# Sequence changes in a minibinder against an ImmA/IrrE family metallo-endopeptidase

The target was an ImmA/IrrE family metallo-endopeptidase from Pseudomonadota.

Target sequence: MTTTAPTIRYDIFIAGDLARAKQTCRSFCFGIGFCVTVEPVTYIYTGAEEEGVRVGIINYPRFPADKETLHRRARELAHQLLHDLFQHSYSIVGPDETEWFSRRPA

Starting binder: RKEIEALSDDEALELAREAGLKVNFDDNGNIEIKLPDGSVVYKVKMNPKSSFSRSDFIERLKLILEQIL

The structures and the effect of each change were computed predictions, not measurements.

## Step 1: p.Val41Met

Binder Val41, in strand 3, rested against target Arg20 and Phe86. Here was the deal with p.Val41Met: it was predicted to bind worse, so the starting design remained the incumbent. Methionine reached the same partners, but binder Leu35 lost its contact with Phe86. The longer side chain may have crowded its neighbour out.

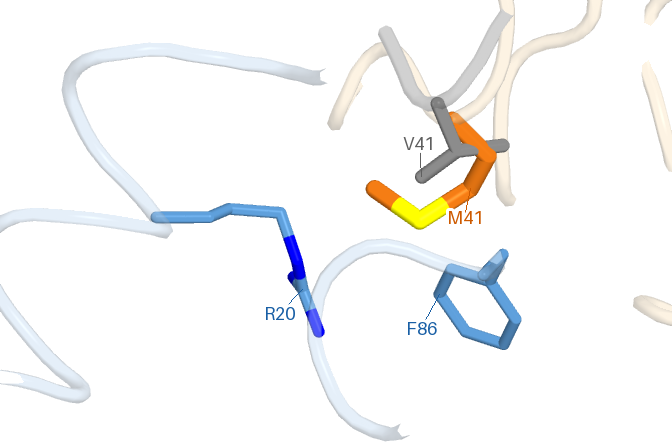
The p.Val41Met change, with the old side chain in gray, the new one in orange, and target Arg20 and Phe86 in blue. Dashes in these pictures mark polar contacts in a single prediction; a bond that most other predictions lack is treated as absent in the text.

## Step 2: p.Gln67Tyr

Binder Gln67, in helix 2, lay against target His83 and Phe86 and hydrogen-bonded to the His83 backbone and to target Arg103. Applied here, p.Gln67Tyr was predicted to be highly detrimental to binding and was dropped. The complex could not be modelled reliably, so the idea that the ring was too bulky remained a guess.

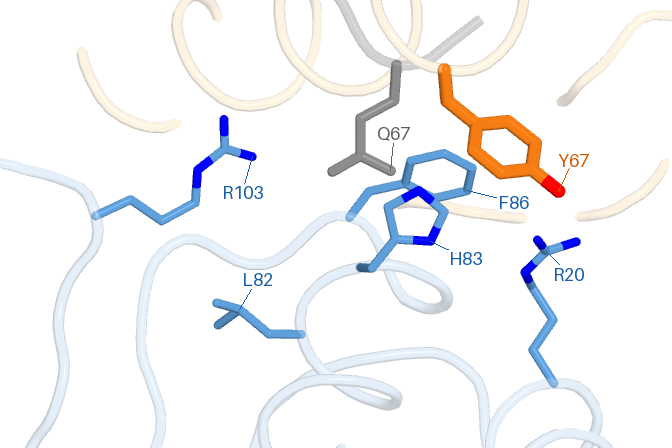
The p.Gln67Tyr change with target Arg20, Leu82, His83, Phe86 and Arg103.

## Step 3: p.Glu59Ala

Binder Glu59, in helix 2, leaned on target Arg104 and formed a salt bridge with it. The binder with p.Glu59Ala was a stronger predicted hit and became the incumbent. Alanine only grazed target His88 and Arg104. Meanwhile, binder Glu5 met target Pro105, and binder Arg60 traded its salt bridge with target Glu50 for contact with target Gln87. The Glu59 bridge was perhaps dispensable because binder Asp56 also paired with Arg104.

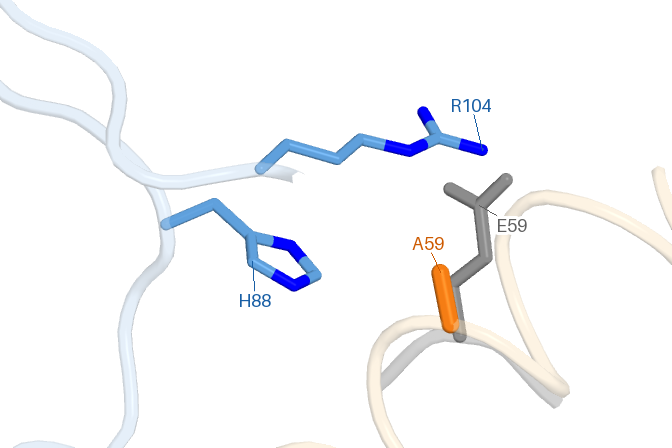
The p.Glu59Ala change with target His88 and Arg104.

## Step 4: p.Gln67Glu

This change put an acid in place of the binder amide linking target His83 and Arg103. Going by the prediction, p.Gln67Glu probably impaired binding severely, and the incumbent stayed. Glutamate kept contact with target Phe86, formed a salt bridge with Arg103 and hydrogen-bonded to His83, though no longer to its backbone. A carboxylate cannot donate a hydrogen bond to a backbone carbonyl, which may have outweighed the new charge pair.

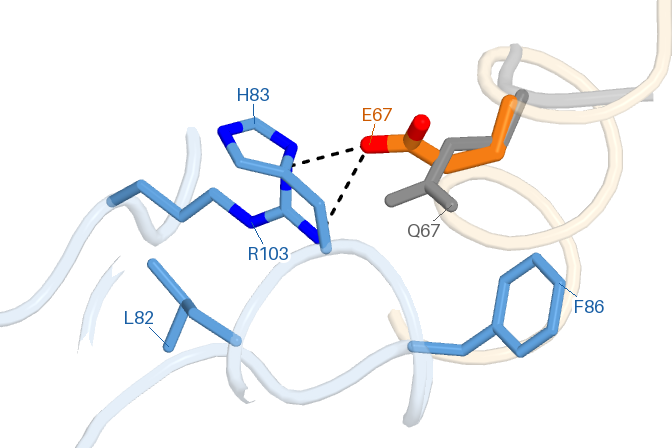
The p.Gln67Glu change with target Leu82, His83, Phe86 and Arg103.

## Step 5: p.Lys45Arg

Binder Lys45, in strand 3, sat against target Glu49, their backbones joined by a hydrogen bond. According to the prediction, p.Lys45Arg made the binder no better or worse at holding the target, so lysine stayed. Arginine preserved these contacts, as expected for a swap that retained the charge at a backbone pairing.

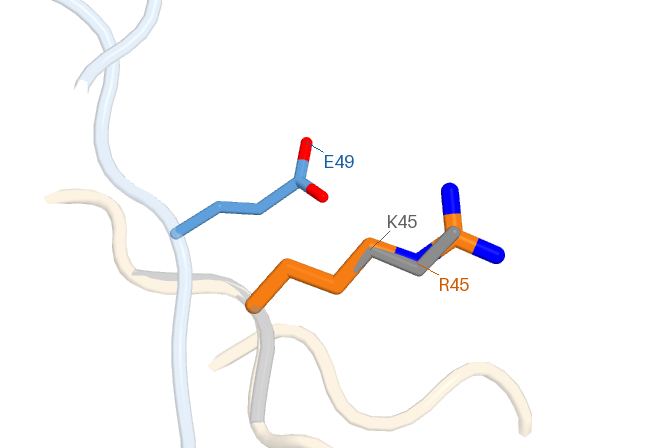
The p.Lys45Arg change with target Glu49.

## Step 6: p.Phe25Lys + p.Met46Tyr

Binder Phe25, in strand 1, had no consistent target contact, while Met46, in strand 3, touched target Ala48. The pair p.Phe25Lys + p.Met46Tyr was evaluated for binding, and the computed call was favorable, so both joined the incumbent. Lys25 remained off the interface and Tyr46 still touched Ala48, while binder Ser50 and Arg60 lost packing against target Gly47 and Gln87, respectively. The contacts did not explain the gain, and neither change could be credited alone.

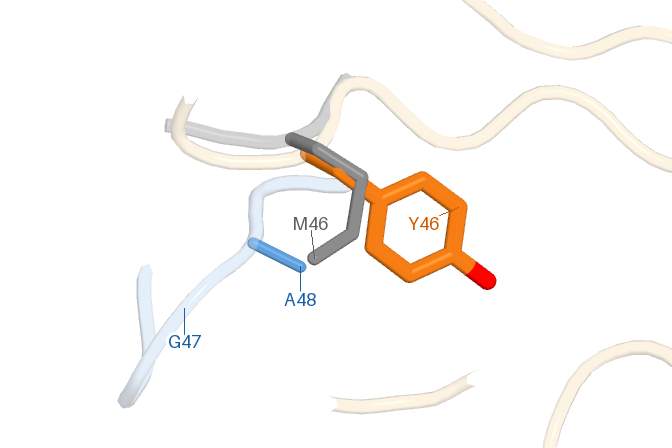
The p.Met46Tyr change with target Gly47 and Ala48.

## Step 7: p.Ser55Gln

Binder Ser55, in helix 2, only brushed target Arg104. The deal with p.Ser55Gln was that predicted binding stayed about the same, and serine was retained. Glutamine made equally marginal contact, suggesting that extra reach bought little at this edge of the interface.

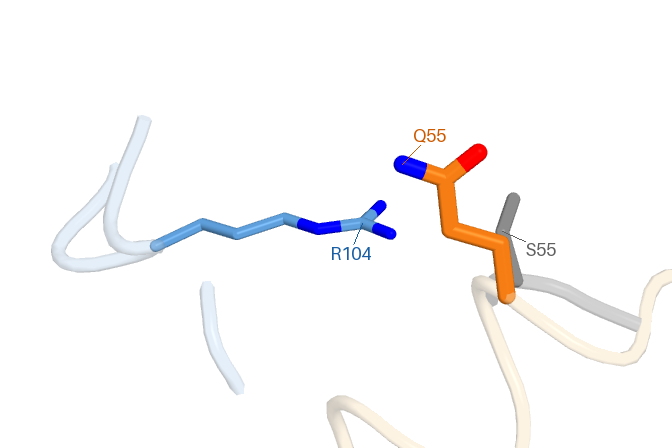
The p.Ser55Gln change with target Arg104.

## Step 8: p.Leu63Gly

Binder Leu63, in helix 2, nestled among target Phe86, Gln87, His88 and Arg103. Applied to the incumbent, p.Leu63Gly was predicted to be very detrimental to binding and was discarded. Glycine managed only a glancing contact with His88, and binder Val41 lost target Arg20. Removing the side chain likely left a cavity and may also have loosened the helix.

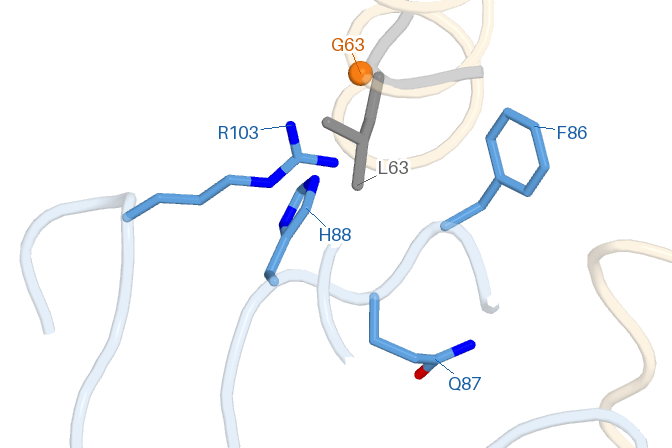
The p.Leu63Gly change with target Phe86, Gln87, His88 and Arg103.

## Step 9: p.Gln67Leu

Here a hydrophobic residue of similar size replaced the binder glutamine bonded to target His83 and Arg103. The binder with p.Gln67Leu was a far weaker predicted hit than the incumbent, which stood. Leucine touched only target Phe86, suggesting that nonpolar packing could not replace the amide's hydrogen bonds.

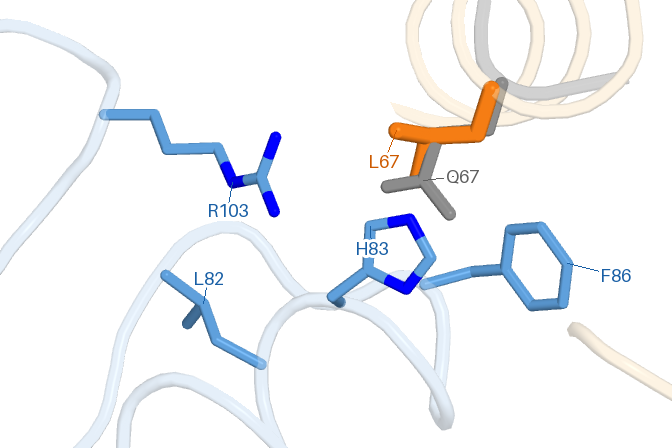
The p.Gln67Leu change with target Leu82, His83, Phe86 and Arg103.

## Step 10: p.Phe52His + p.Gln67Ile

Binder Phe52 sat in a loop with no lasting target contact, whereas Gln67 engaged target His83, Phe86 and Arg103. As modelled, p.Phe52His + p.Gln67Ile probably impaired binding, and neither was kept. His52 found no regular partner, and Ile67 lay against His83 and Phe86 without hydrogen bonding. The missing bonds were a plausible cause, although the changes were not tested separately.

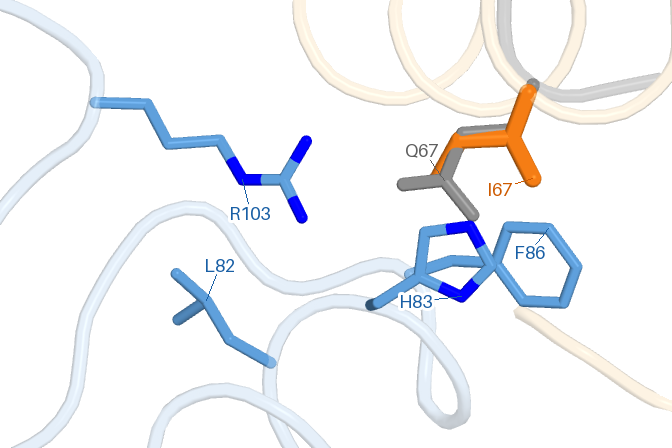
The p.Gln67Ile change with target Leu82, His83, Phe86 and Arg103.

## Step 11: p.Phe57Leu

Binder Phe57, in helix 2, made no sustained contact with the target. According to the prediction, p.Phe57Leu made the binder better at holding the target, and it was carried forward. Leucine also stayed off the interface, but binder Arg60 gained packing against target Gln87 and a hydrogen bond to target His88. The effect looked indirect, perhaps because the smaller residue let the helix settle differently.

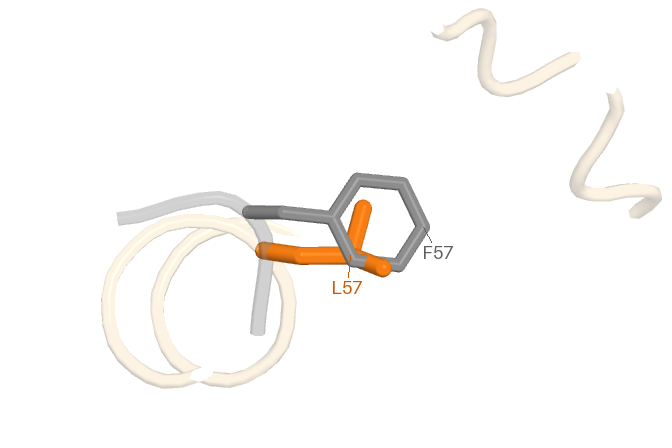
The p.Phe57Leu change, with no target residue near enough to be drawn.

## Step 12: p.Leu35Gly

Binder Leu35 reached from a loop to target Phe86. When p.Leu35Gly was evaluated for binding, the predicted call was strongly unfavorable, so leucine stayed. Glycine lost that contact, and binder Glu5, Val41 and Arg60 lost interactions with target Pro105, Arg20 and Gln87, respectively. Leucine probably both covered the aromatic ring and steadied the wider interface.

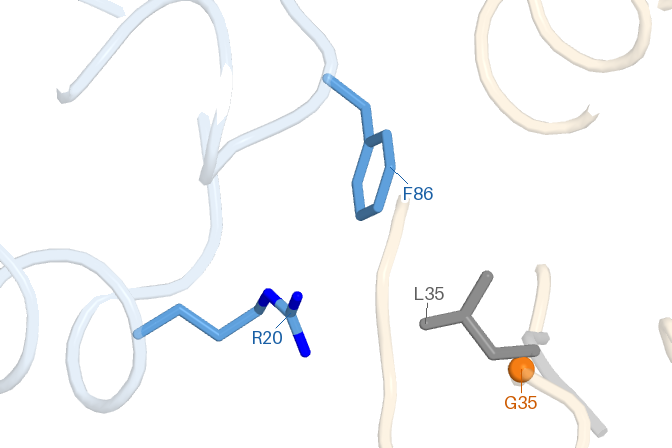
The p.Leu35Gly change with target Arg20 and Phe86.

## Step 13: p.Leu63His

This change put a polar ring where binder Leu63 met target Phe86, Gln87, His88 and Arg103. Here was the deal with p.Leu63His: predicted binding was far worse, and the incumbent held. Histidine hydrogen-bonded to the Gln87 backbone and kept most of the packing, but lost Arg103. Salt bridges also shifted, with binder Glu5 replacing Asp56 at target Arg104. The site seemed to prefer an aliphatic side chain over a flat, polar one.

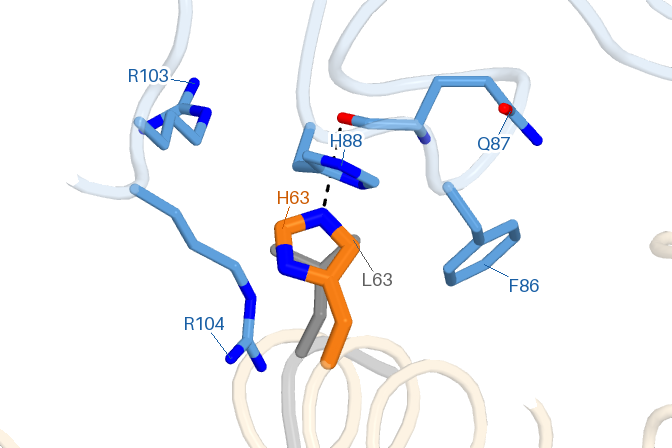
The p.Leu63His change with target Phe86, Gln87, His88, Arg103 and Arg104.

## Step 14: p.Glu5Tyr

Binder Glu5, in a loop, rested on target Pro105. Applied to this binder, p.Glu5Tyr was predicted to be neutral for binding and was not adopted. Tyrosine scarcely reached Pro105, which suggested that this peripheral contact contributed little.

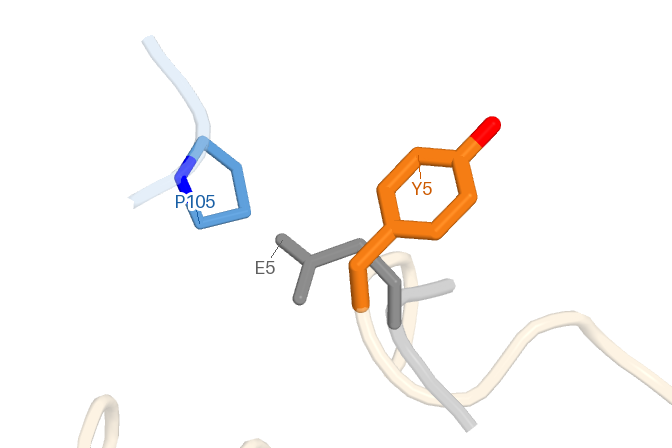
The p.Glu5Tyr change with target Pro105.

## Step 15: p.Leu35Ala + p.Gln67Ile

Binder Leu35 and Gln67 both touched target Phe86, with Gln67 also bonding to target His83 and Arg103. The binder with p.Leu35Ala + p.Gln67Ile was a much weaker predicted hit than the incumbent and was set aside. Alanine fell short of Phe86, and isoleucine touched His83 and Phe86 without hydrogen bonds. Among other losses, binder Asp56 gave up its salt bridge with target Arg104. Both changes plausibly hurt, in unknown proportions.

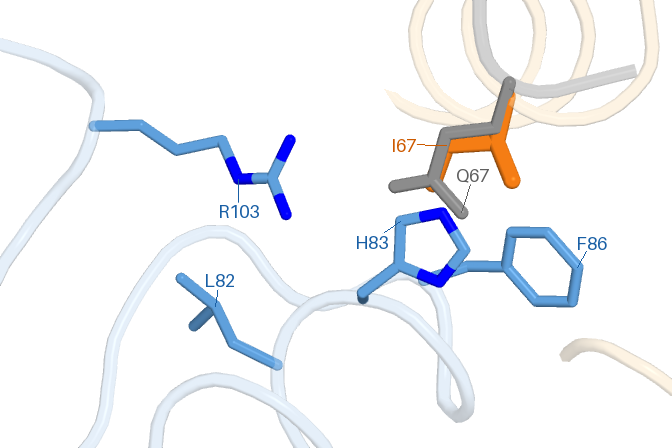
The p.Gln67Ile change with target Leu82, His83, Phe86 and Arg103.

## Step 16: p.Gln67Arg

A long, positive side chain replaced the neutral binder glutamine between target His83 and Arg103. Judging by the prediction, p.Gln67Arg probably impaired binding greatly, so glutamine stayed. Arginine touched target His83 and Phe86 and hydrogen-bonded to His83, but not to its backbone. That loss, along with repulsion from nearby Arg103, was the likely cause.

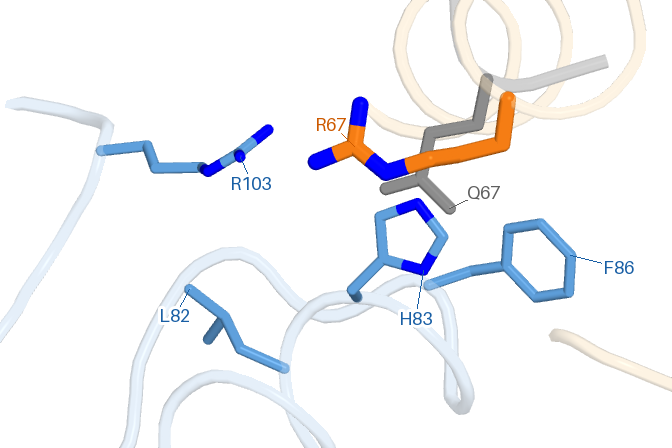
The p.Gln67Arg change with target Leu82, His83, Phe86 and Arg103.

## The resulting design and what the target wanted

The best design carried p.Phe25Lys + p.Met46Tyr + p.Phe57Leu + p.Glu59Ala. It was predicted to bind far better than the start, with a confidently modelled interface.

Final binder: RKEIEALSDDEALELAREAGLKVNKDDNGNIEIKLPDGSVVYKVKYNPKSSFSRSDLIARLKLILEQIL

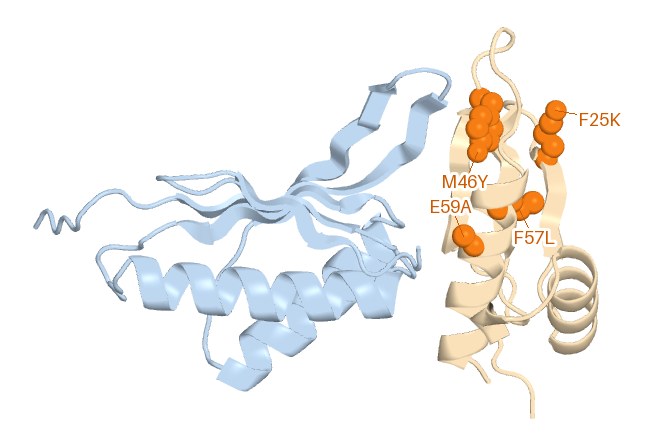
The whole final complex, with the target in pale blue, the binder in pale orange and the side chains that differ from the start as orange spheres.

The predictions favored a hydrophobic collar around target Phe86, formed by binder Leu35, Val41, Leu63, Ile64 and Ile68, although the isoleucines were never varied. At binder position 67 they favored glutamine over every replacement tried, apparently because its neutral amide could donate a hydrogen bond to the target's His83 backbone while accepting one from Arg103.

Around that core, binder Lys45 and Asn47 paired backbone to backbone with target Glu49 and Gly47. Binder Asp56 supplied an acid for target Arg104, and binder Arg60 hydrogen-bonded to the target loop from Phe86 to His88. The swaps tried at binder positions 5, 45 and 55 made little difference.

The predicted gains came from outside the core: a small alanine at binder position 59, leucine at 57, and Lys25 together with Tyr46. Within the core, the predictions favored keeping the aliphatic residues and the amide, which meant avoiding a truncated side chain at 35, methionine at 41, glycine or histidine at 63, and charged, aromatic or purely hydrophobic residues at 67.